# Side-chain swaps in a minibinder for a Cohnella LytTR-type protein

The target is an HTH LytTR-type domain-containing protein from Cohnella.

Target sequence: MSFITLLDRNGKPVVIEMNDVLSVTSTSDGPVFHTRVGQLYYPTTLEELQTAYSVAGFERLDRTNLVNLNQVQAFDQKARRVYFDNPWDKESKFATVSEANVHKVEHLTKEETAAYKPARKPLFGRF

Starting binder sequence: SRVRYYRILLEGFLRRSRPVLDWLGEEAVRTGSEEAIEAFTVYLKEYLTIASLLIEKRIEEARQ

In silico complex, binder last:
Amino acid sequence: MSFITLLDRNGKPVVIEMNDVLSVTSTSDGPVFHTRVGQLYYPTTLEELQTAYSVAGFERLDRTNLVNLNQVQAFDQKARRVYFDNPWDKESKFATVSEANVHKVEHLTKEETAAYKPARKPLFGRF
Amino acid sequence: SRVRYYRILLEGFLRRSRPVLDWLGEEAVRTGSEEAIEAFTVYLKEYLTIASLLIEKRIEEARQ
Repeated sequence: MSFITLLDRNGKPVVIEMNDVLSVTSTSDGPVFHTRVGQLYYPTTLEELQTAYSVAGFERLDRTNLVNLNQVQAFDQKARRVYFDNPWDKESKFATVSEANVHKVEHLTKEETAAYKPARKPLFGRF
Repeated sequence: SRVRYYRILLEGFLRRSRPVLDWLGEEAVRTGSEEAIEAFTVYLKEYLTIASLLIEKRIEEARQ
């Protein structure tokens, strides 16, 4: 399944690849789809999307989001944010990660720090 | 109760999504544009896909 139709803020249809959806966040006005082409809309709920899109790699990382893990490229463990570009900066799009969900993305932090983690010695051998 | 949960989820999805599907179909007829026809067709496929996955979940829960 590779293409979906979403709506822009004026209700005009926009056809995109599903993988161009970075994340979905719930708001008081309904879900917002954060995509490579901007914010788009669809009259659904995170529960419906989580059920339907789980096989496509979408996961809940916080109470109010559903995140396309295929698009995640970095995890800032201090801020508990995932980014969809690497390198990233202050203007880069991100999604939040609750403490309970860190395990779903912490491997990105481990890969980044594993070779340099001084608390476990700089050499990579277990003694 | 999990069967009832997925039934309610499916009913809500269909209720919210069907008006958009109908509107896209009418826009395709009104304009005749390839873009509008594509938007309708892609939406219809996704609409059916989501409904099918929710139905599959109901079936899975009924077997338990």

All structures and binding effects here come from computation rather than measurement.

## Phe13Tyr + Arg16Glu + Val20Ile

In the binder's first helix, Phe13 touches target Tyr42 and Glu48, Arg16 contacts Pro43 and forms a salt bridge with Glu48, and Val20 meets Leu7 and Pro43. Is this variant predicted to be a stronger or weaker binder than the start?

Far weaker, with no reliable bound structure. Glu16 may repel target Glu48, but the three swaps cannot be judged separately.

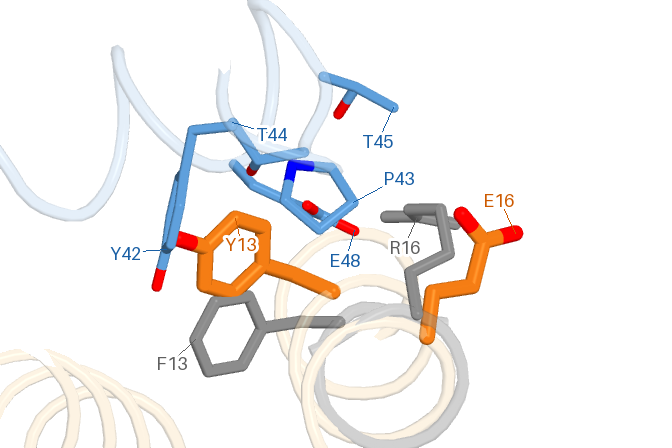
Arg16Glu and Phe13Tyr overlaid on the earlier pose near target Tyr42, Pro43 and Glu48, with old side chains gray, new ones orange and target residues blue. Only one of the repeated predictions is pictured each time, with dashes for its possible hydrogen bonds; a bond that most other predictions lack is treated as absent in the text.

## Leu9Lys

Binder Leu9, in the first helix, rests against target Glu47 and Glu48. Is lysine predicted to be affinity-enhancing, affinity-reducing or affinity-neutral?

Affinity-neutral, so leucine stays. Lys9 forms a salt bridge with target Glu47, which may just repay the lost packing.

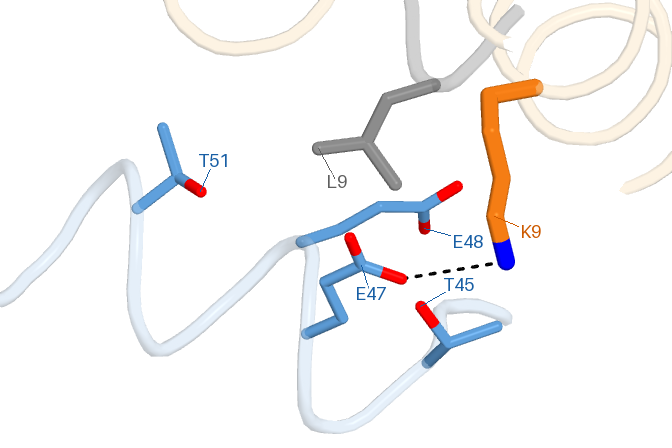
Leu9Lys beside target Glu47 and Glu48.

## Glu46Asn

In the binder's second helix, Glu46 touches target Ile4 and hydrogen-bonds to Tyr53. Is the asparagine variant expected to hold onto the target as well as before?

Yes, and even better, making it the best design so far. Asn46 still meets target Ile4 and hydrogen-bonds to the backbone of Phe3. A short, neutral amide probably suits this largely nonpolar patch better than a charge does.

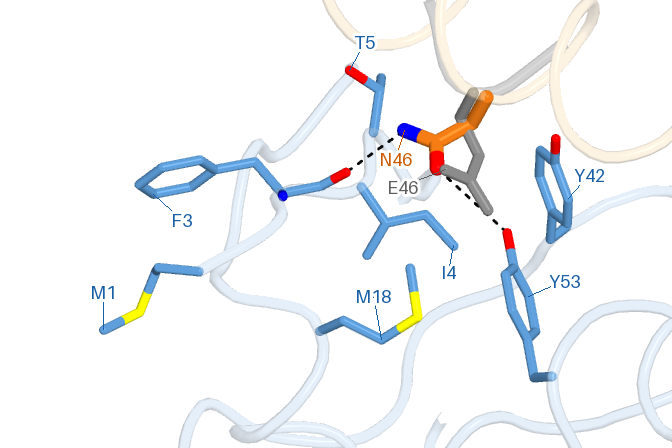
Glu46Asn among target Phe3, Ile4 and Tyr53.

## Leu9Lys alongside Asn46

Binder Leu9 still lies against target Glu47 and Glu48. With Asn46 present, does lysine give stronger or weaker predicted binding?

Neither, about on par with the best design so far. The salt bridge to target Glu47 appears again, while binder Ile50 loses contact with target Ala52 and Tyr53. Gains and losses seem to cancel, and leucine remains.

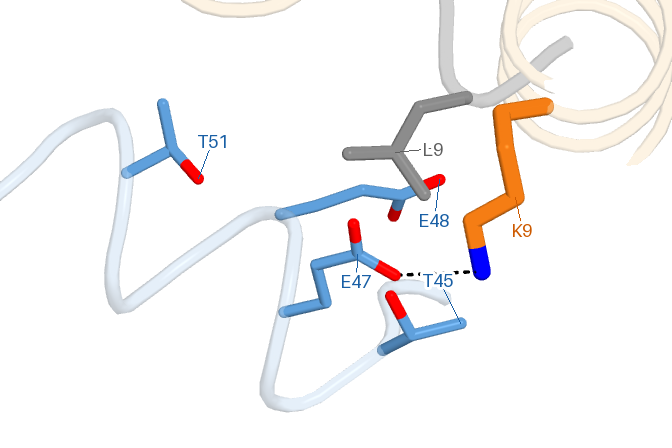
Leu9Lys near target Glu47, Glu48 and Thr51.

## Phe13Val

Binder Phe13 now sits against target Thr44 and Glu48, with a backbone hydrogen bond to the latter. Does valine enhance predicted affinity, reduce it or leave it unchanged?

It reduces it, and Phe13 stays. Val13 keeps its contacts with target Glu48 but misses Thr44, and binder Arg16 loses its hydrogen bond to the backbone of target Pro43. Valine is probably too small to replace the ring.

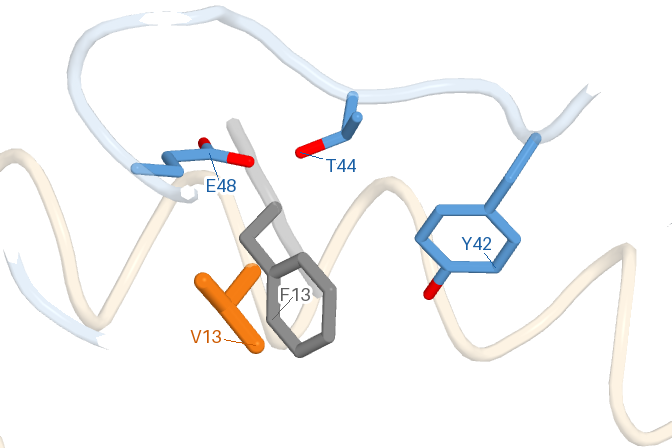
Phe13Val beside target Tyr42, Thr44 and Glu48.

## Leu54Arg

Binder Leu54, in the second helix, leans on target Thr51. With arginine there, does the modelled binder hold on as well as before?

No, it holds on far less well, and the swap is dropped. Arg54 makes a salt bridge with target Glu48, but binder Phe13 loses its hydrogen bond to that residue and its contact with Thr44. Binder Ile50 also leaves target Ala52. The new charge pair seems to disturb more valuable contacts.

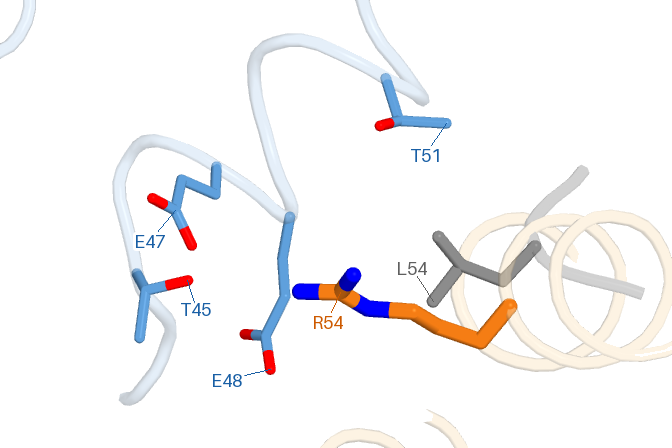
Leu54Arg near target Glu48 and Thr51.

## Tyr5Arg

Binder Tyr5, early in the first helix, only grazes target Glu47. Is the arginine variant predicted to bind more strongly or more weakly?

Neither, so tyrosine stays. Arg5 forms a salt bridge with target Glu47, but at the edge of the interface, competition from water may leave little net benefit.

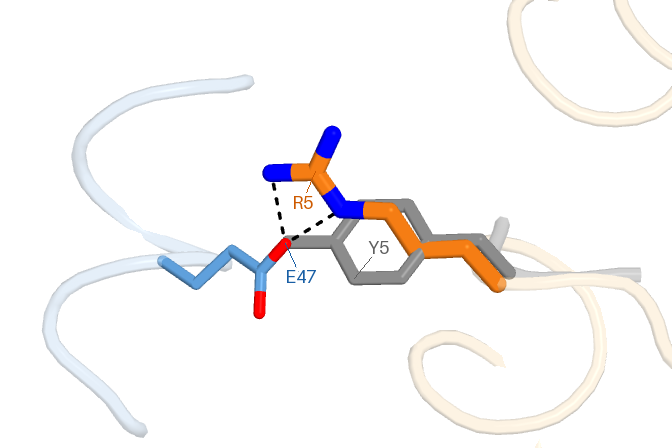
Tyr5Arg beside target Glu47.

## Phe13Thr

Threonine replaces the binder ring that lies against target Thr44 and Glu48. Is the computed effect affinity-enhancing, affinity-reducing or affinity-neutral?

Strongly affinity-reducing, so Phe13 is retained. Thr13 adds a hydrogen bond to target Glu48 but gives up the ring's packing. Threonine is about the size of valine, so its larger penalty suggests that polarity compounds the loss of bulk.

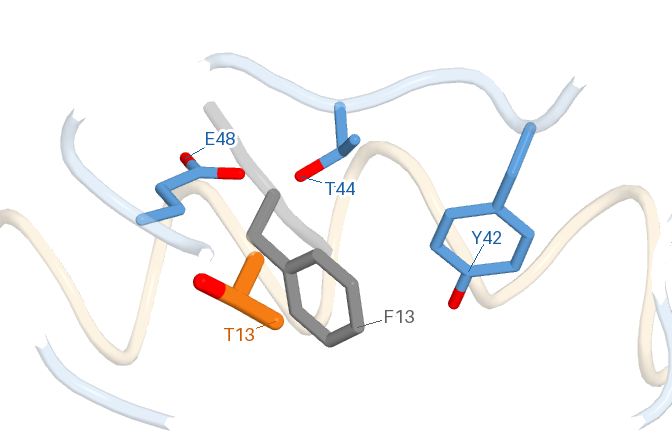
Phe13Thr beside target Tyr42, Thr44 and Glu48.

## Glu38Arg

Binder Glu38, in the second helix, scarcely reaches target Val15. Is the arginine variant predicted to hold on as well as the best design so far?

Yes, and even better, so Arg38 is carried forward with Asn46. It lies against target Val15, perhaps helped by its longer chain. Binder Leu9 and Leu10 also gain contacts around target Thr51, while binder Phe13 and Arg16 lose hydrogen bonds, so the cause may not be purely local.

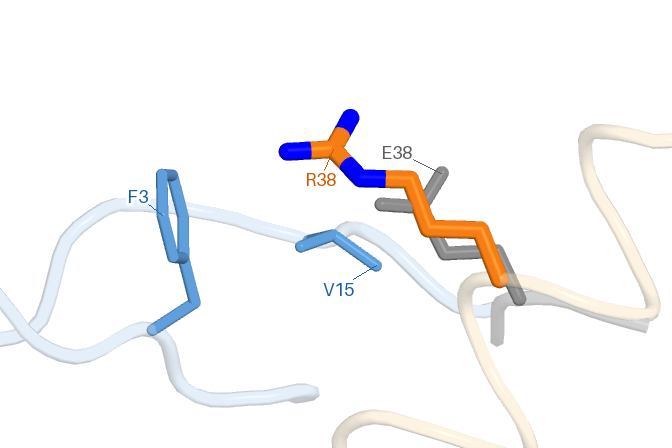
Glu38Arg near target Phe3 and Val15.

## Tyr6Glu + Tyr43Ala + Leu53Met

Binder Tyr6 touches target Thr51. On the binder's second helix, Tyr43 meets target Thr5 and hydrogen-bonds to Tyr42, while Leu53 skims target Thr51 and Ala52. Is the combined variant a stronger or weaker binder in the predictions?

Far stronger, and all three swaps are kept. Glu6 still touches target Thr51, Ala43 hardly reaches the tyrosine's former partners, and Met53 settles against target Ala52. Binder Arg16 regains contact with target Pro43. Removing bulky rings may let the helices seat better while methionine adds reach, but no single swap can take the credit.

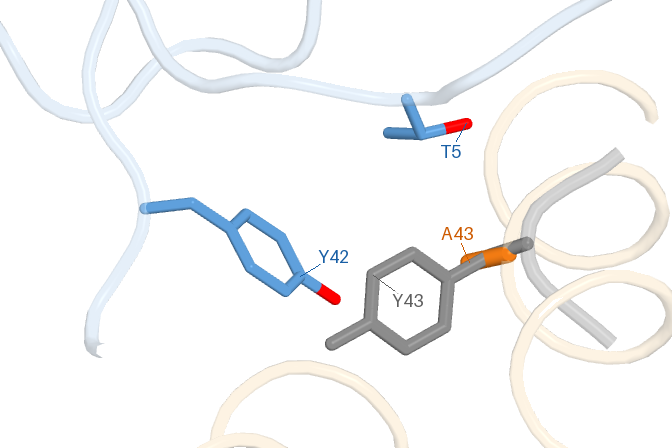
Tyr43Ala beside target Thr5 and Tyr42.

## Arg16Pro + Ser17Glu + Arg38His

Binder Arg16 runs along target Pro43, Thr44 and Thr45 and pairs with Glu48. Binder Ser17 touches target Tyr42, and Arg38 now only brushes target Phe3 and Val15. Are these swaps predicted to enhance, reduce or preserve affinity?

They reduce it sharply and are discarded. No dependable pose emerges. Proline removes the salt bridge and tends to break helices, making it a plausible cause, though the other swaps may contribute.

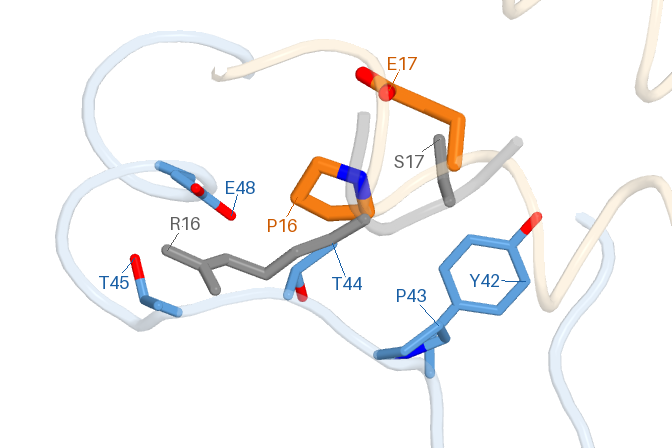
Arg16Pro and Ser17Glu overlaid on the earlier pose near target Tyr42, Pro43 and Glu48.

## Leu10Tyr + Arg16Trp + Ala39Ser

Binder Leu10 contacts target Thr51 and Ala52, and Arg16 pairs with target Glu48. Binder Ala39 touches target Pro13 and has a backbone hydrogen bond to Thr5. Is this variant expected to hold on as well as before?

No, far less well, so it is set aside. Its placement is too uncertain to read contacts from. Larger side chains may crowd the interface, and tryptophan cannot replace arginine's charge.

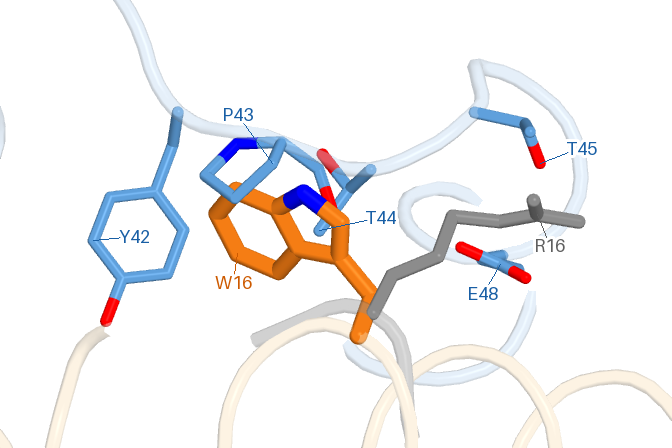
Arg16Trp overlaid on the earlier pose near target Pro43, Thr44, Thr45 and Glu48.

## Phe13Tyr

Binder Phe13 now nestles among target Thr44, Glu48, Ala52 and Tyr53. Does tyrosine alone make a stronger or weaker predicted binder?

Neither, about on par, and Phe13 stays. Tyr13 preserves most of the packing and hydrogen-bonds to target Tyr53. Together with the valine and threonine results, this suggests that the large ring is what matters.

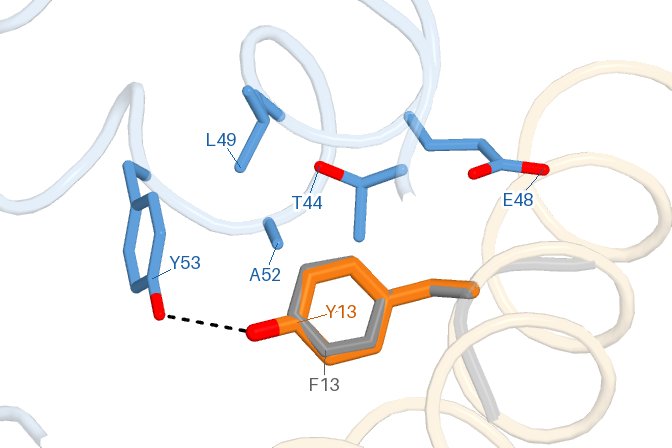
Phe13Tyr among target Thr44, Glu48, Ala52 and Tyr53.

## Val42Tyr

Binder Val42, in the second helix, contacts the target's strand residues Phe3, Ile4 and Val15. Is tyrosine modelled as affinity-enhancing, affinity-reducing or affinity-neutral?

Affinity-neutral, so valine remains. The ring meets target Phe3 and Val15 but not Ile4. This patch apparently accepts extra bulk without rewarding it.

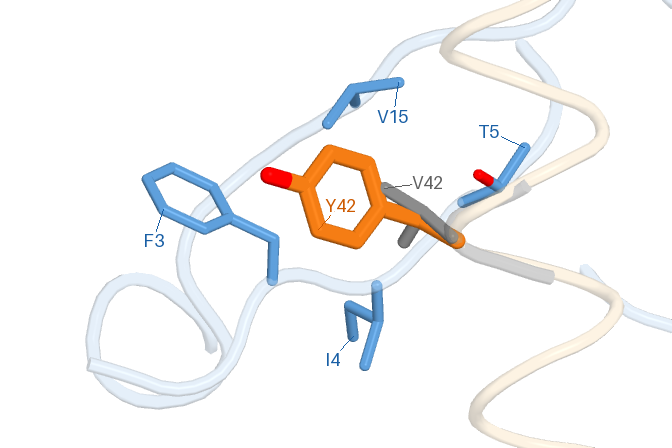
Val42Tyr beside target Phe3, Ile4 and Val15.

## Gly12Tyr + Leu24Lys + Glu35Arg

Binder Leu24, late in the first helix, rests on target Pro13. Binder Gly12 and Glu35 make only glancing contact with target Glu48 and Lys12, respectively. Is the variant predicted to keep its hold on the target?

No, it holds on far less well and is not kept. Without a trustworthy pose, the reasons are tentative. Lys24 puts a charge at a nonpolar contact, Tyr12 may crowd its neighbours, and Arg35 may repel target Lys12.

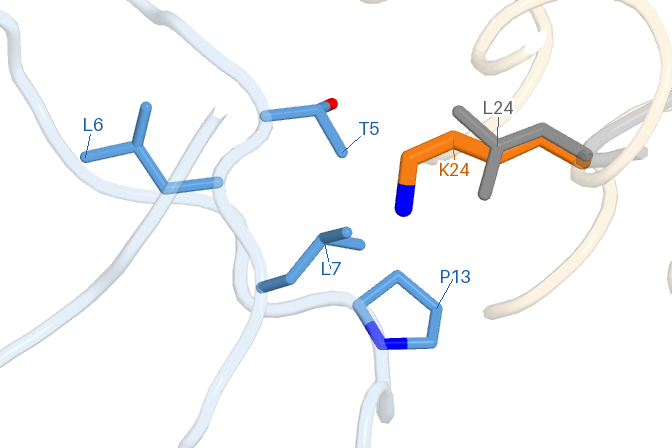
Leu24Lys overlaid on the earlier pose near target Leu7 and Pro13.

## Leu9Gln

Binder Leu9 touches target Glu47, Glu48 and Thr51. Is the glutamine variant predicted to be stronger or weaker than the best design so far?

Neither, about on par with it, so leucine stays. Gln9 touches the same three residues. As with lysine, a polar side chain seems acceptable here, perhaps because its tip can reach water.

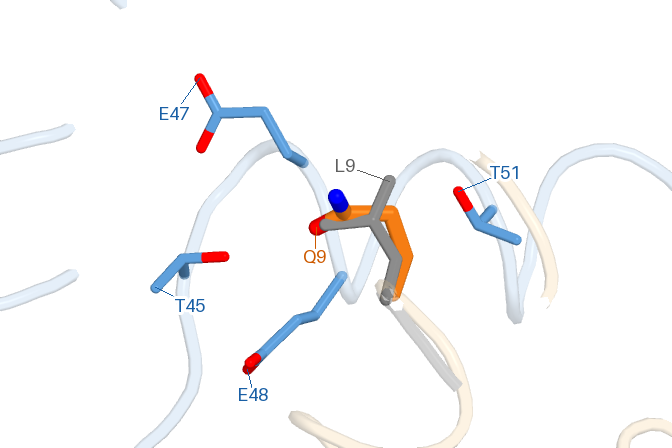
Leu9Gln beside target Glu47, Glu48 and Thr51.

## Tyr6Glu + Glu38Arg + Tyr43Ala + Glu46Asn + Leu53Met

The best design overall carries these five swaps. It has a confidently modelled interface and is predicted to bind far better than the start.

Final binder sequence: SRVRYERILLEGFLRRSRPVLDWLGEEAVRTGSEEAIRAFTVALKNYLTIASMLIEKRIEEARQ

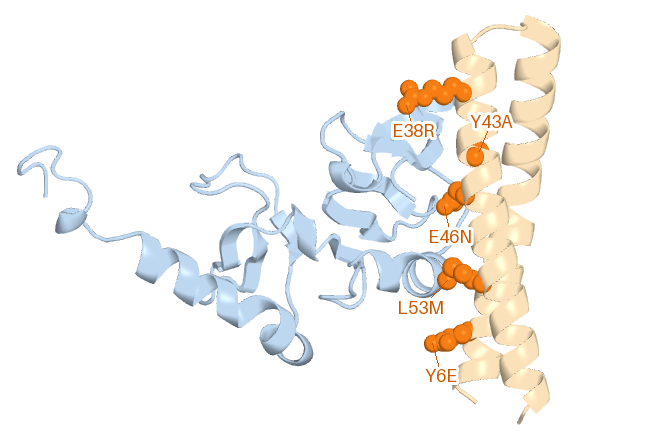
The whole final complex, with the target pale blue, the binder pale orange and side chains that differ from the start as orange spheres.

On the binder's first helix, the predictions favor an aromatic ring at position 13, against target Thr44, Glu48, Ala52 and Tyr53. They also support keeping Arg16 paired with target Glu48, and nonpolar residues at 10, 20 and 24 facing target Ala52, Leu7 and Pro13, although these four positions change only in combinations.

On the second helix, they favor neutral asparagine at 46 and arginine at 38 over glutamate, and accept valine or tyrosine at 42. A small Ala43 and a flexible Met53 are favored as a set with the first helix's Glu6.

The predictions argue against small side chains at binder position 13 and arginine at 54, and show no clear gain from salt bridges to target Glu47. Above all, they disfavor giving up close packing to add a polar contact.